A phenylalanine on a helix of the target, a RelE/ParE family toxin from a type II toxin-antitoxin system of Betaproteobacteria, lay among hydrophobic side chains and between two aspartates. This site was the subject of a series of nanobody variants. All structures and outcomes described here were computed predictions, and none was measured in the laboratory.

Target sequence: MKIQLLSTAFADIAEAQMFYEQQQKDLGVYFQDAIFADIDSLIVYAGVHSQFFGFYRALSKIFPYAIYYKVEAESVIVWHILDCRARPTHIKRMLKN

Starting nanobody: QVKLEESGGGSVQAGGSLRLSCAASGHTSSFKIMGWFRQVPGKEREGVARIYRTYGFAWYADSVRDRFTISQDNAKNTVYLQMNSLKLEDTAIYYCTLGREGGLFSSDEWDVWGQGTQVTVSS

Predicted structure:
Amino acid sequence: MKIQLLSTAFADIAEAQMFYEQQQKDLGVYFQDAIFADIDSLIVYAGVHSQFFGFYRALSKIFPYAIYYKVEAESVIVWHILDCRARPTHIKRMLKN
Amino acid sequence: QVKLEESGGGSVQAGGSLRLSCAASGHTSSFKIMGWFRQVPGKEREGVARIYRTYGFAWYADSVRDRFTISQDNAKNTVYLQMNSLKLEDTAIYYCTLGREGGLFSSDEWDVWGQGTQVTVSS
């Protein structure tokens, strides 16, 4: 099982870490570390999460974010990492892109 | 034992560029982060840049963001620091570091340190 992040997922992480860093110094890096730990857990847990608009949806352990991923040919493909508090229509729009 | 060897330091005029390299020797698989610190004599070490090795995701100190780029070549067990638009305040000894866990620029979160390479920026 390999984990791959699409450029969209990297952009989501970069945007979120900037958001948290503006709230408190160094909070952006704590977000980054926590999210990568959550992504790493997909080595074990990929495929067990419920689905949302055709993507598996794993909740972050610490931050109010969800990891949207697919499983293809023994790989976990992370498409987006989005705020859980966003409206469902916004999330659906992001996942189409 | 893991060892870090820096290279690429030197003198450059303000506005110029330098590229630092750091080669790691030994077994490094347990280290999650690699990075750079710098120290002006008489001051505490300060973090410059770090890269999360598995995903290649970088984090930068505010003073160097947009001017410096950290990158890695995992096949050579090497990290690079491309320093552009250098300023007088960038003059320091630059240290390469490895860390076992995530973390930021507290020196206690970093386990292995190189001997340092001098960067001198002149007007």

Residues are numbered sequentially, without an antibody scheme, and all mutations refer to the nanobody. The best design at each stage served as the parent sequence.

Initially, three CDR2 rings surrounded or covered that phenylalanine, the target's Phe36. Tyr52 lay against it, Tyr55 also reached the target's Leu5, Phe10, Ile39 and Asp40, and Phe57 also reached Phe10, Ile13, Ala14, Gln17 and Gln32. The nanobody's Trp59 covered the target's Gln17, Glu21, Gly28 and Val29, while its Arg50 bonded to Gln32 and Asp33.

## Variant 1

In the Y55N, F57G and G103L variant, predicted recognition of the target was far poorer than in the parent sequence. No reliable pose emerged. Two rings covering the target's Phe10 and Phe36 were gone, and CDR3 had lost a glycine whose backbone bonded to the target's Asp33. Any of these could have contributed.

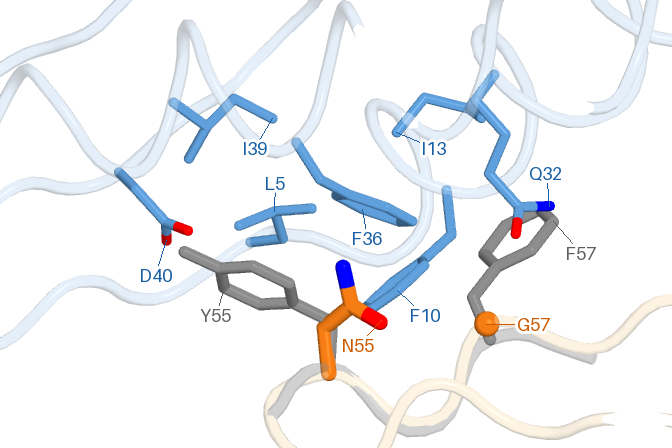
Y55N and F57G, overlaid on the parent pose near target Phe10, Phe36 and Asp40, with old side chains gray, new ones orange and target residues blue. In every panel, a dashed line is a polar contact in that particular model; only those that persist from model to model count as bonds in the text.

## Variant 2

For R50I, Y55H, W59I and G103N, the forecast was a severe impairment. The nanobody could not be placed confidently. Isoleucine could not reproduce Arg50's salt bridge to the target's Asp33, and the smaller residues at 55 and 59 offered less packing surface.

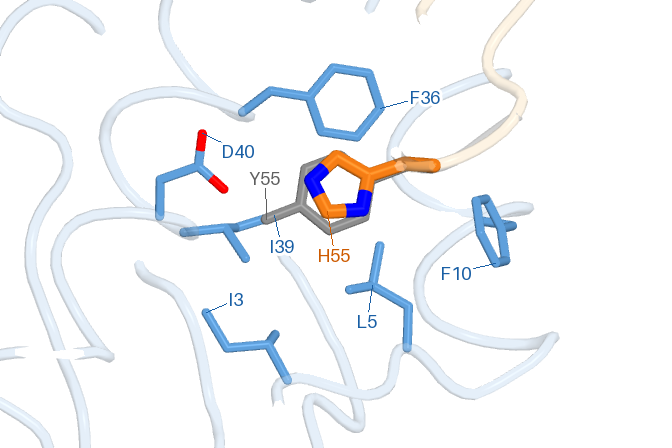
Y55H, overlaid on the parent pose near target Leu5, Phe36 and Asp40.

## Variant 3

The model indicated that M34V, F57Y, S106R and D108S left the interface about as strong as before. Only position 57 touched the target steadily, and tyrosine there kept Phe10, Ile13, Gln32 and Phe36 while losing Ala14 and Gln17. A similar ring thus seemed tolerable, but the parent sequence was retained.

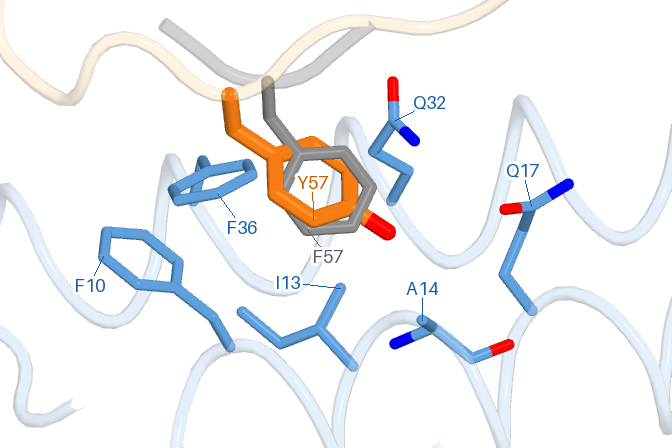
F57Y beside target Phe10, Ile13, Gln32 and Phe36.

## Variant 4

With L104G, S107P and E109A in CDR3, predicted recognition improved, and this variant became the parent sequence. Leu104 had rested on the target's Asp26 and Val29, whereas glycine only grazed Val29 and Asp33. Positions 107 and 109 made no steady contact. The nanobody's Arg50 gained packing against Val29, and the backbone bond to Asp33 shifted from Gly103 to Gly102, suggesting that the loop had settled differently.

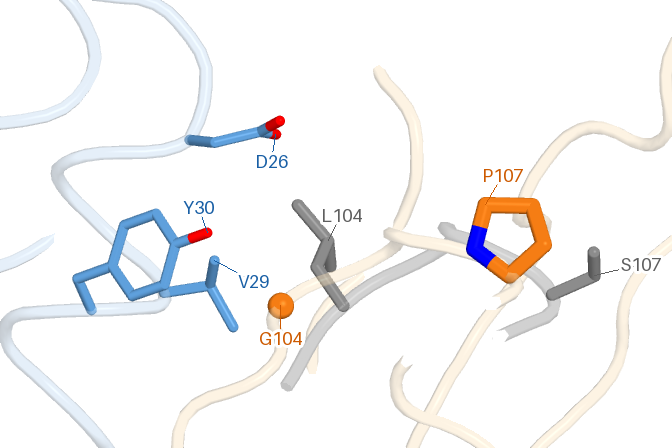
L104G and S107P near target Asp26, Val29 and Tyr30.

## Variant 5

K32R, G104L and P107S together brought a large predicted impairment. The nanobody's Arg32, in CDR1, formed a salt bridge with the target's Asp40, but the restored leucine scarcely reached Val29 and Gly102 lost its bond to Asp33. Reversing two of the preceding mutations may have undone a favorable loop shape.

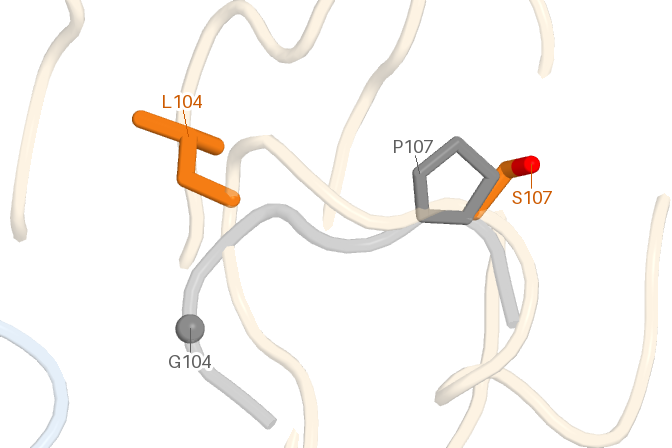
G104L and P107S, with the parent nanobody overlaid on the new pose.

## Variant 6

According to the model, R50K, Y55D and G102Y greatly weakened the interface. No dependable pose was found. Aspartate at 55 would have put a negative charge beside the target's Asp40 and its hydrophobic neighbors, while tyrosine at 102 might have crowded the loop's approach to Asp33.

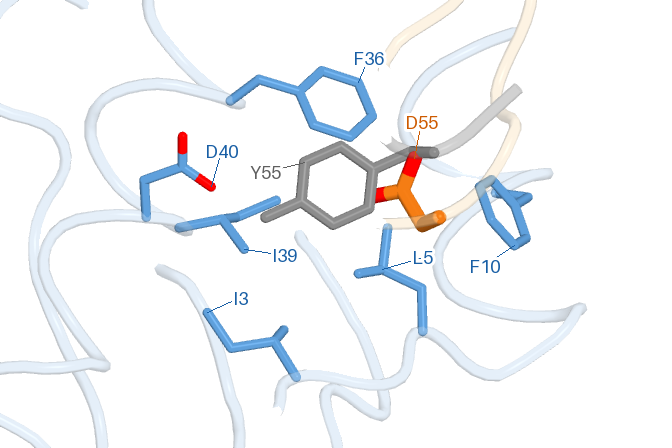
Y55D near target Leu5, Phe10, Phe36 and Asp40.

## Variant 7

In the I33L and A58P variant, recognition was predicted to improve, and both mutations were carried forward. The nanobody's Leu33 made no steady contact, but Pro58 gained a backbone hydrogen bond to the target's Gln32, which alanine had only brushed. The backbones of Gly103 and Gly104 also bonded to the target's Asp33, although a few other contacts lapsed. Proline may have stiffened CDR2 helpfully, but it was not tested alone.

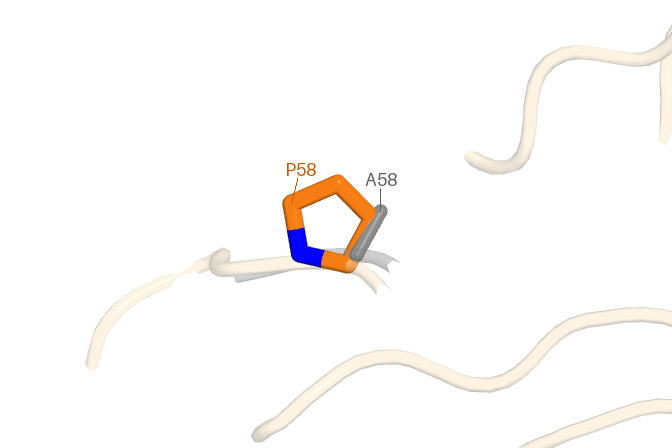
A58P, with no target residue near enough to be drawn.

## Variant 8

The computed effect of Y52H, Y55L and P58E was a large impairment. The nanobody adopted a different pose, in which Glu58 formed a salt bridge with the target's Lys2 and backbone bonds with Ile3 and Leu5. His52 still met the target's Phe36, but Leu55 kept only that residue from tyrosine's broad footprint. The new polar bonds apparently did not compensate.

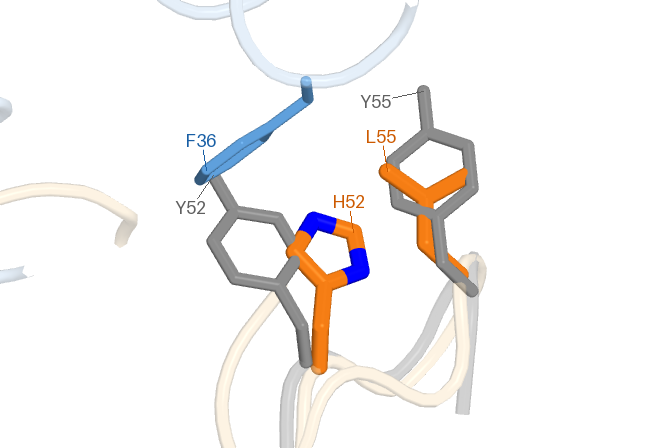
Y55L and Y52H beside target Phe36, with the parent nanobody overlaid on the new pose.

## Variant 9

The model suggested that Y52E and F57Y weakened the interface. Tyr57 added hydrogen bonds to the target's Gln17 and the Ala14 backbone, but Glu52 largely lost the packing on Phe36. Since F57Y had been tolerated in variant 3, the likelier cause was the glutamate, an acid introduced near the target's two aspartates.

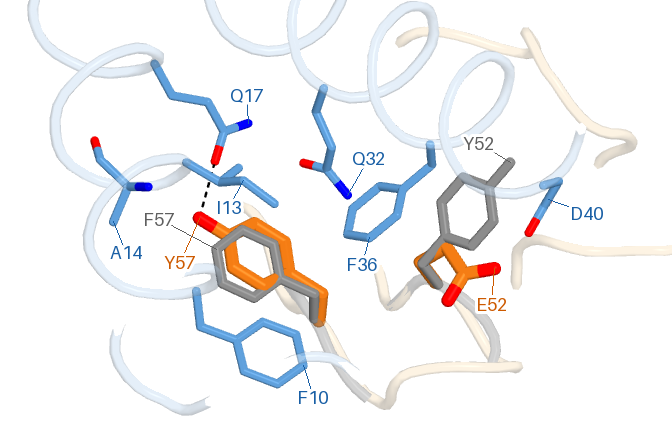
F57Y and Y52E near target Ala14, Gln17, Phe36 and Asp40.

## Variant 10

With L33I and R53I, predicted recognition roughly equaled that of the parent sequence, which was kept. Neither position touched the target steadily. The neighboring Tyr52 gained packing on the target's Gln32 and a hydrogen bond to Asp33, without evident benefit.

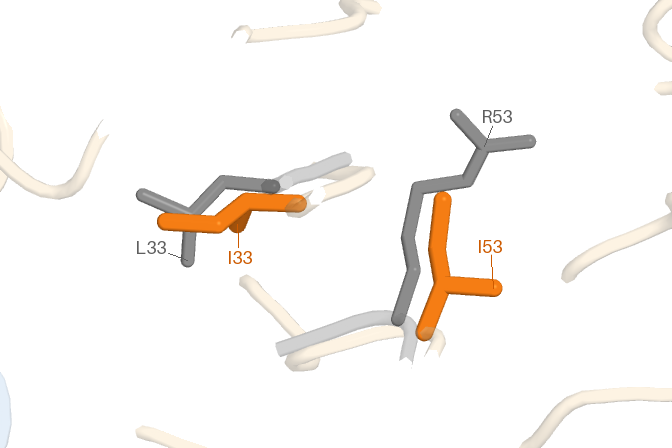
L33I and R53I, with no target residue near enough to be drawn.

## Variant 11

For R50K, Y52K and W59F, the prediction was a marked impairment. Lys50 kept the salt bridge to the target's Asp33 but lost the bond to Gln32, and Phe59 no longer reached Met18. Lys52 paired with the target's Asp40, while the nanobody's Lys32 lost its bridge to that residue. Complementary charge alone seemed a poor substitute for the original side chains' shapes.

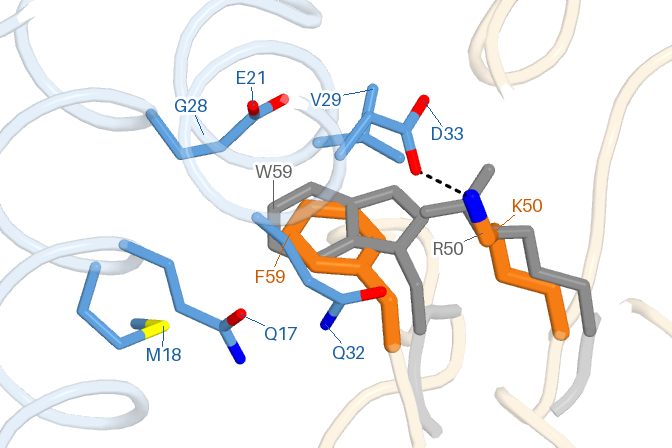
W59F and R50K near target Met18, Val29, Gln32 and Asp33.

## Variant 12

In the model, R50E, Y52D, W59Y and G103N weakened the interface severely. The pose was unresolved. Two new acids would have faced an already acidic surface, one replacing the arginine paired with the target's Asp33, so repulsion was a plausible contributor.

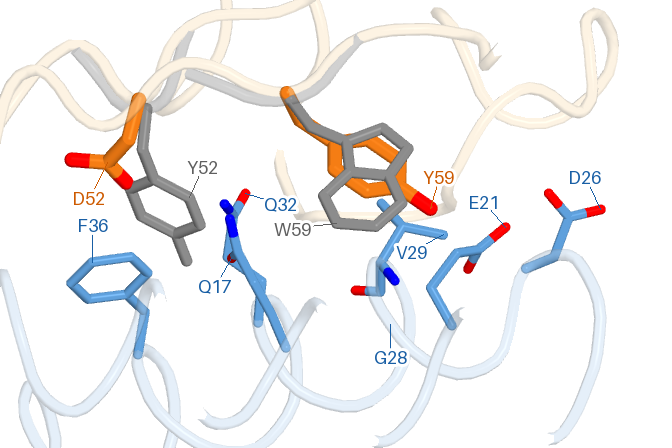
W59Y and Y52D, overlaid on the parent pose near target Glu21, Val29 and Phe36.

## Variant 13

In the R53I, G99A, D108S and W110Y variant, predicted recognition surpassed that of the parent sequence, and all four mutations were adopted. None contacted the target steadily. The nanobody's Tyr52 again gained contacts with the target's Gln32 and Asp33, but these had brought no advantage in variant 10, so the contacts did not explain the improvement.

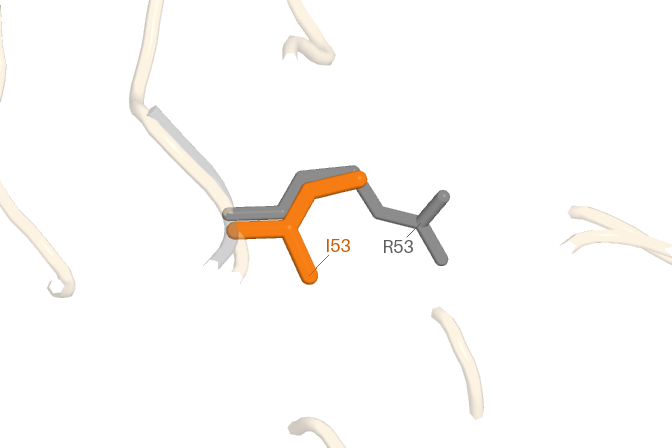
R53I, with no target residue near enough to be drawn.

## Variant 14

K32H, Y52K, F57M and F105E amounted to a large predicted impairment. No pose was convincing. Both rings at 52 and 57 had been removed from the target's Phe36, and histidine, being mostly neutral, was unlikely to preserve Lys32's salt bridge to the target's Asp40.

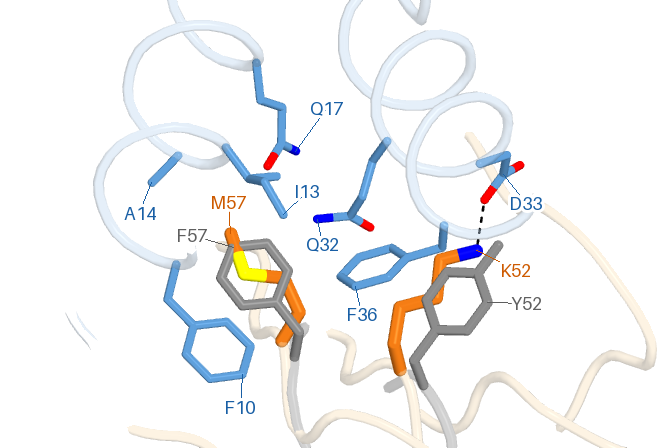
F57M and Y52K near target Phe10, Gln32, Asp33 and Phe36.

## Variant 15

The model found that K32A, R50P, F57V and G102K weakened the interface considerably. Placement was again uncertain. The side chains that paired with the target's Asp40 and Asp33 were both absent, and valine was probably too short to span Phe57's patch.

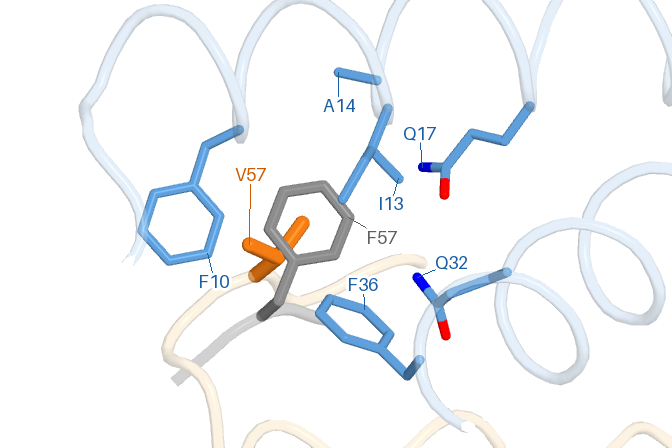
F57V, overlaid on the parent pose near target Phe10, Ile13 and Phe36.

## Variant 16

With Y55P, G102A and F105Y, predicted recognition was much poorer. Pro55 retained the target's Phe10 and Phe36 but lost Leu5, Ile39 and Asp40, and the nanobody's Trp59 lost much of its packing. Ala102 now rested on the target's Asp33 and Tyr105 bonded to Asp26, but these CDR3 gains apparently could not offset the losses in CDR2.

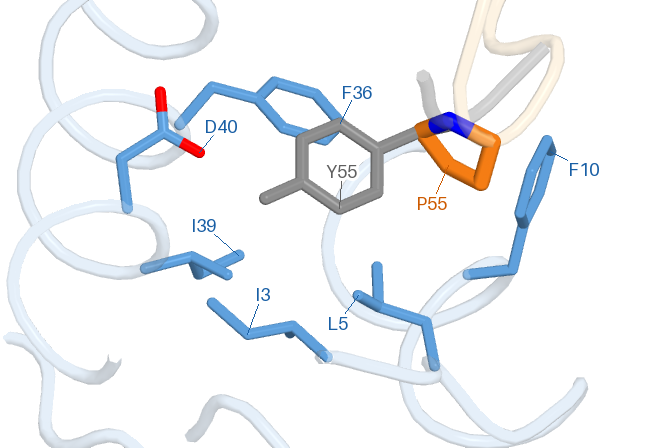
Y55P near target Leu5, Phe10, Phe36, Ile39 and Asp40.

## Variant 17

For F57I and W59A, the expected result was a large impairment. Ile57 lost the target's Ile13, Ala14 and Gln17, and Ala59 kept only Val29. Shrinking both aromatics left much of the helical face uncovered, which probably accounted for the decline.

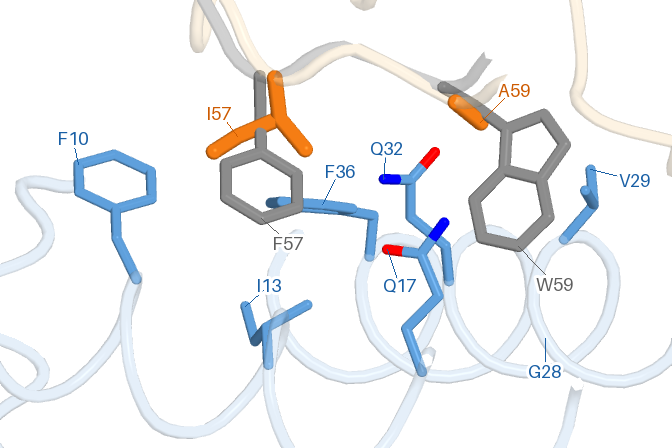
F57I and W59A near target Ile13, Gln17, Val29 and Phe36.

## Variant 18

The model predicted that R50H, Y55E, F57D and G104Y greatly weakened the interface. No trustworthy pose resulted. Carboxylates replaced two rings over the target's hydrophobic patch, where burying charge would be costly, and the arginine partner of its Asp33 was also gone.

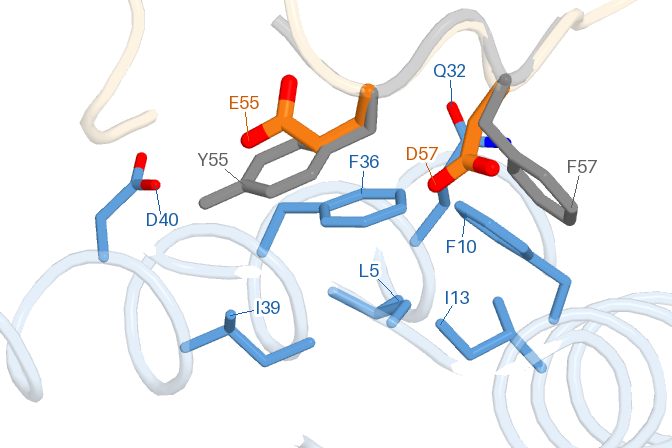
F57D and Y55E, overlaid on the parent pose near target Phe10, Phe36 and Asp40.

## Requirements of the site

Variant 13 was the best design overall, with a confidently modelled interface and a far better predicted standing than the start. It carried I33L, R53I, A58P, G99A, L104G, S107P, D108S, E109A and W110Y.

Final nanobody: QVKLEESGGGSVQAGGSLRLSCAASGHTSSFKLMGWFRQVPGKEREGVARIYITYGFPWYADSVRDRFTISQDNAKNTVYLQMNSLKLEDTAIYYCTLAREGGGFSPSAYDVWGQGTQVTVSS

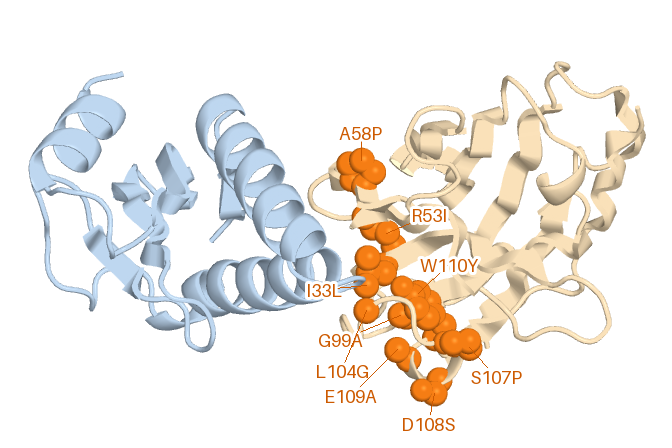
The final complex, with the target pale blue, the nanobody pale orange and side chains differing from the start as orange spheres.

The predictions favored preserving the aromatic core of CDR2. Tyr55 covered the target's hydrophobic patch and hydrogen-bonded to Asp40, Tyr52 joined packing on Phe36 with a bond to Asp33, and Trp59 spanned the surface from Gln17 to Val29. Position 57 suited phenylalanine, with tyrosine apparently tolerated.

Around this core, the predictions favored Arg50 against the target's Asp33 and Gln32, and Lys32 against its Asp40. They also favored proline at 58 and glycines at 103 and 104, whose backbones bonded to Gln32 and Asp33, respectively. Gains came with changes around the core, although mutations were always combined and individual contributions remained uncertain. The predictions argued against shrinking the aromatics, replacing them with charged residues, removing Arg50 or adding bulk to the CDR3 glycines.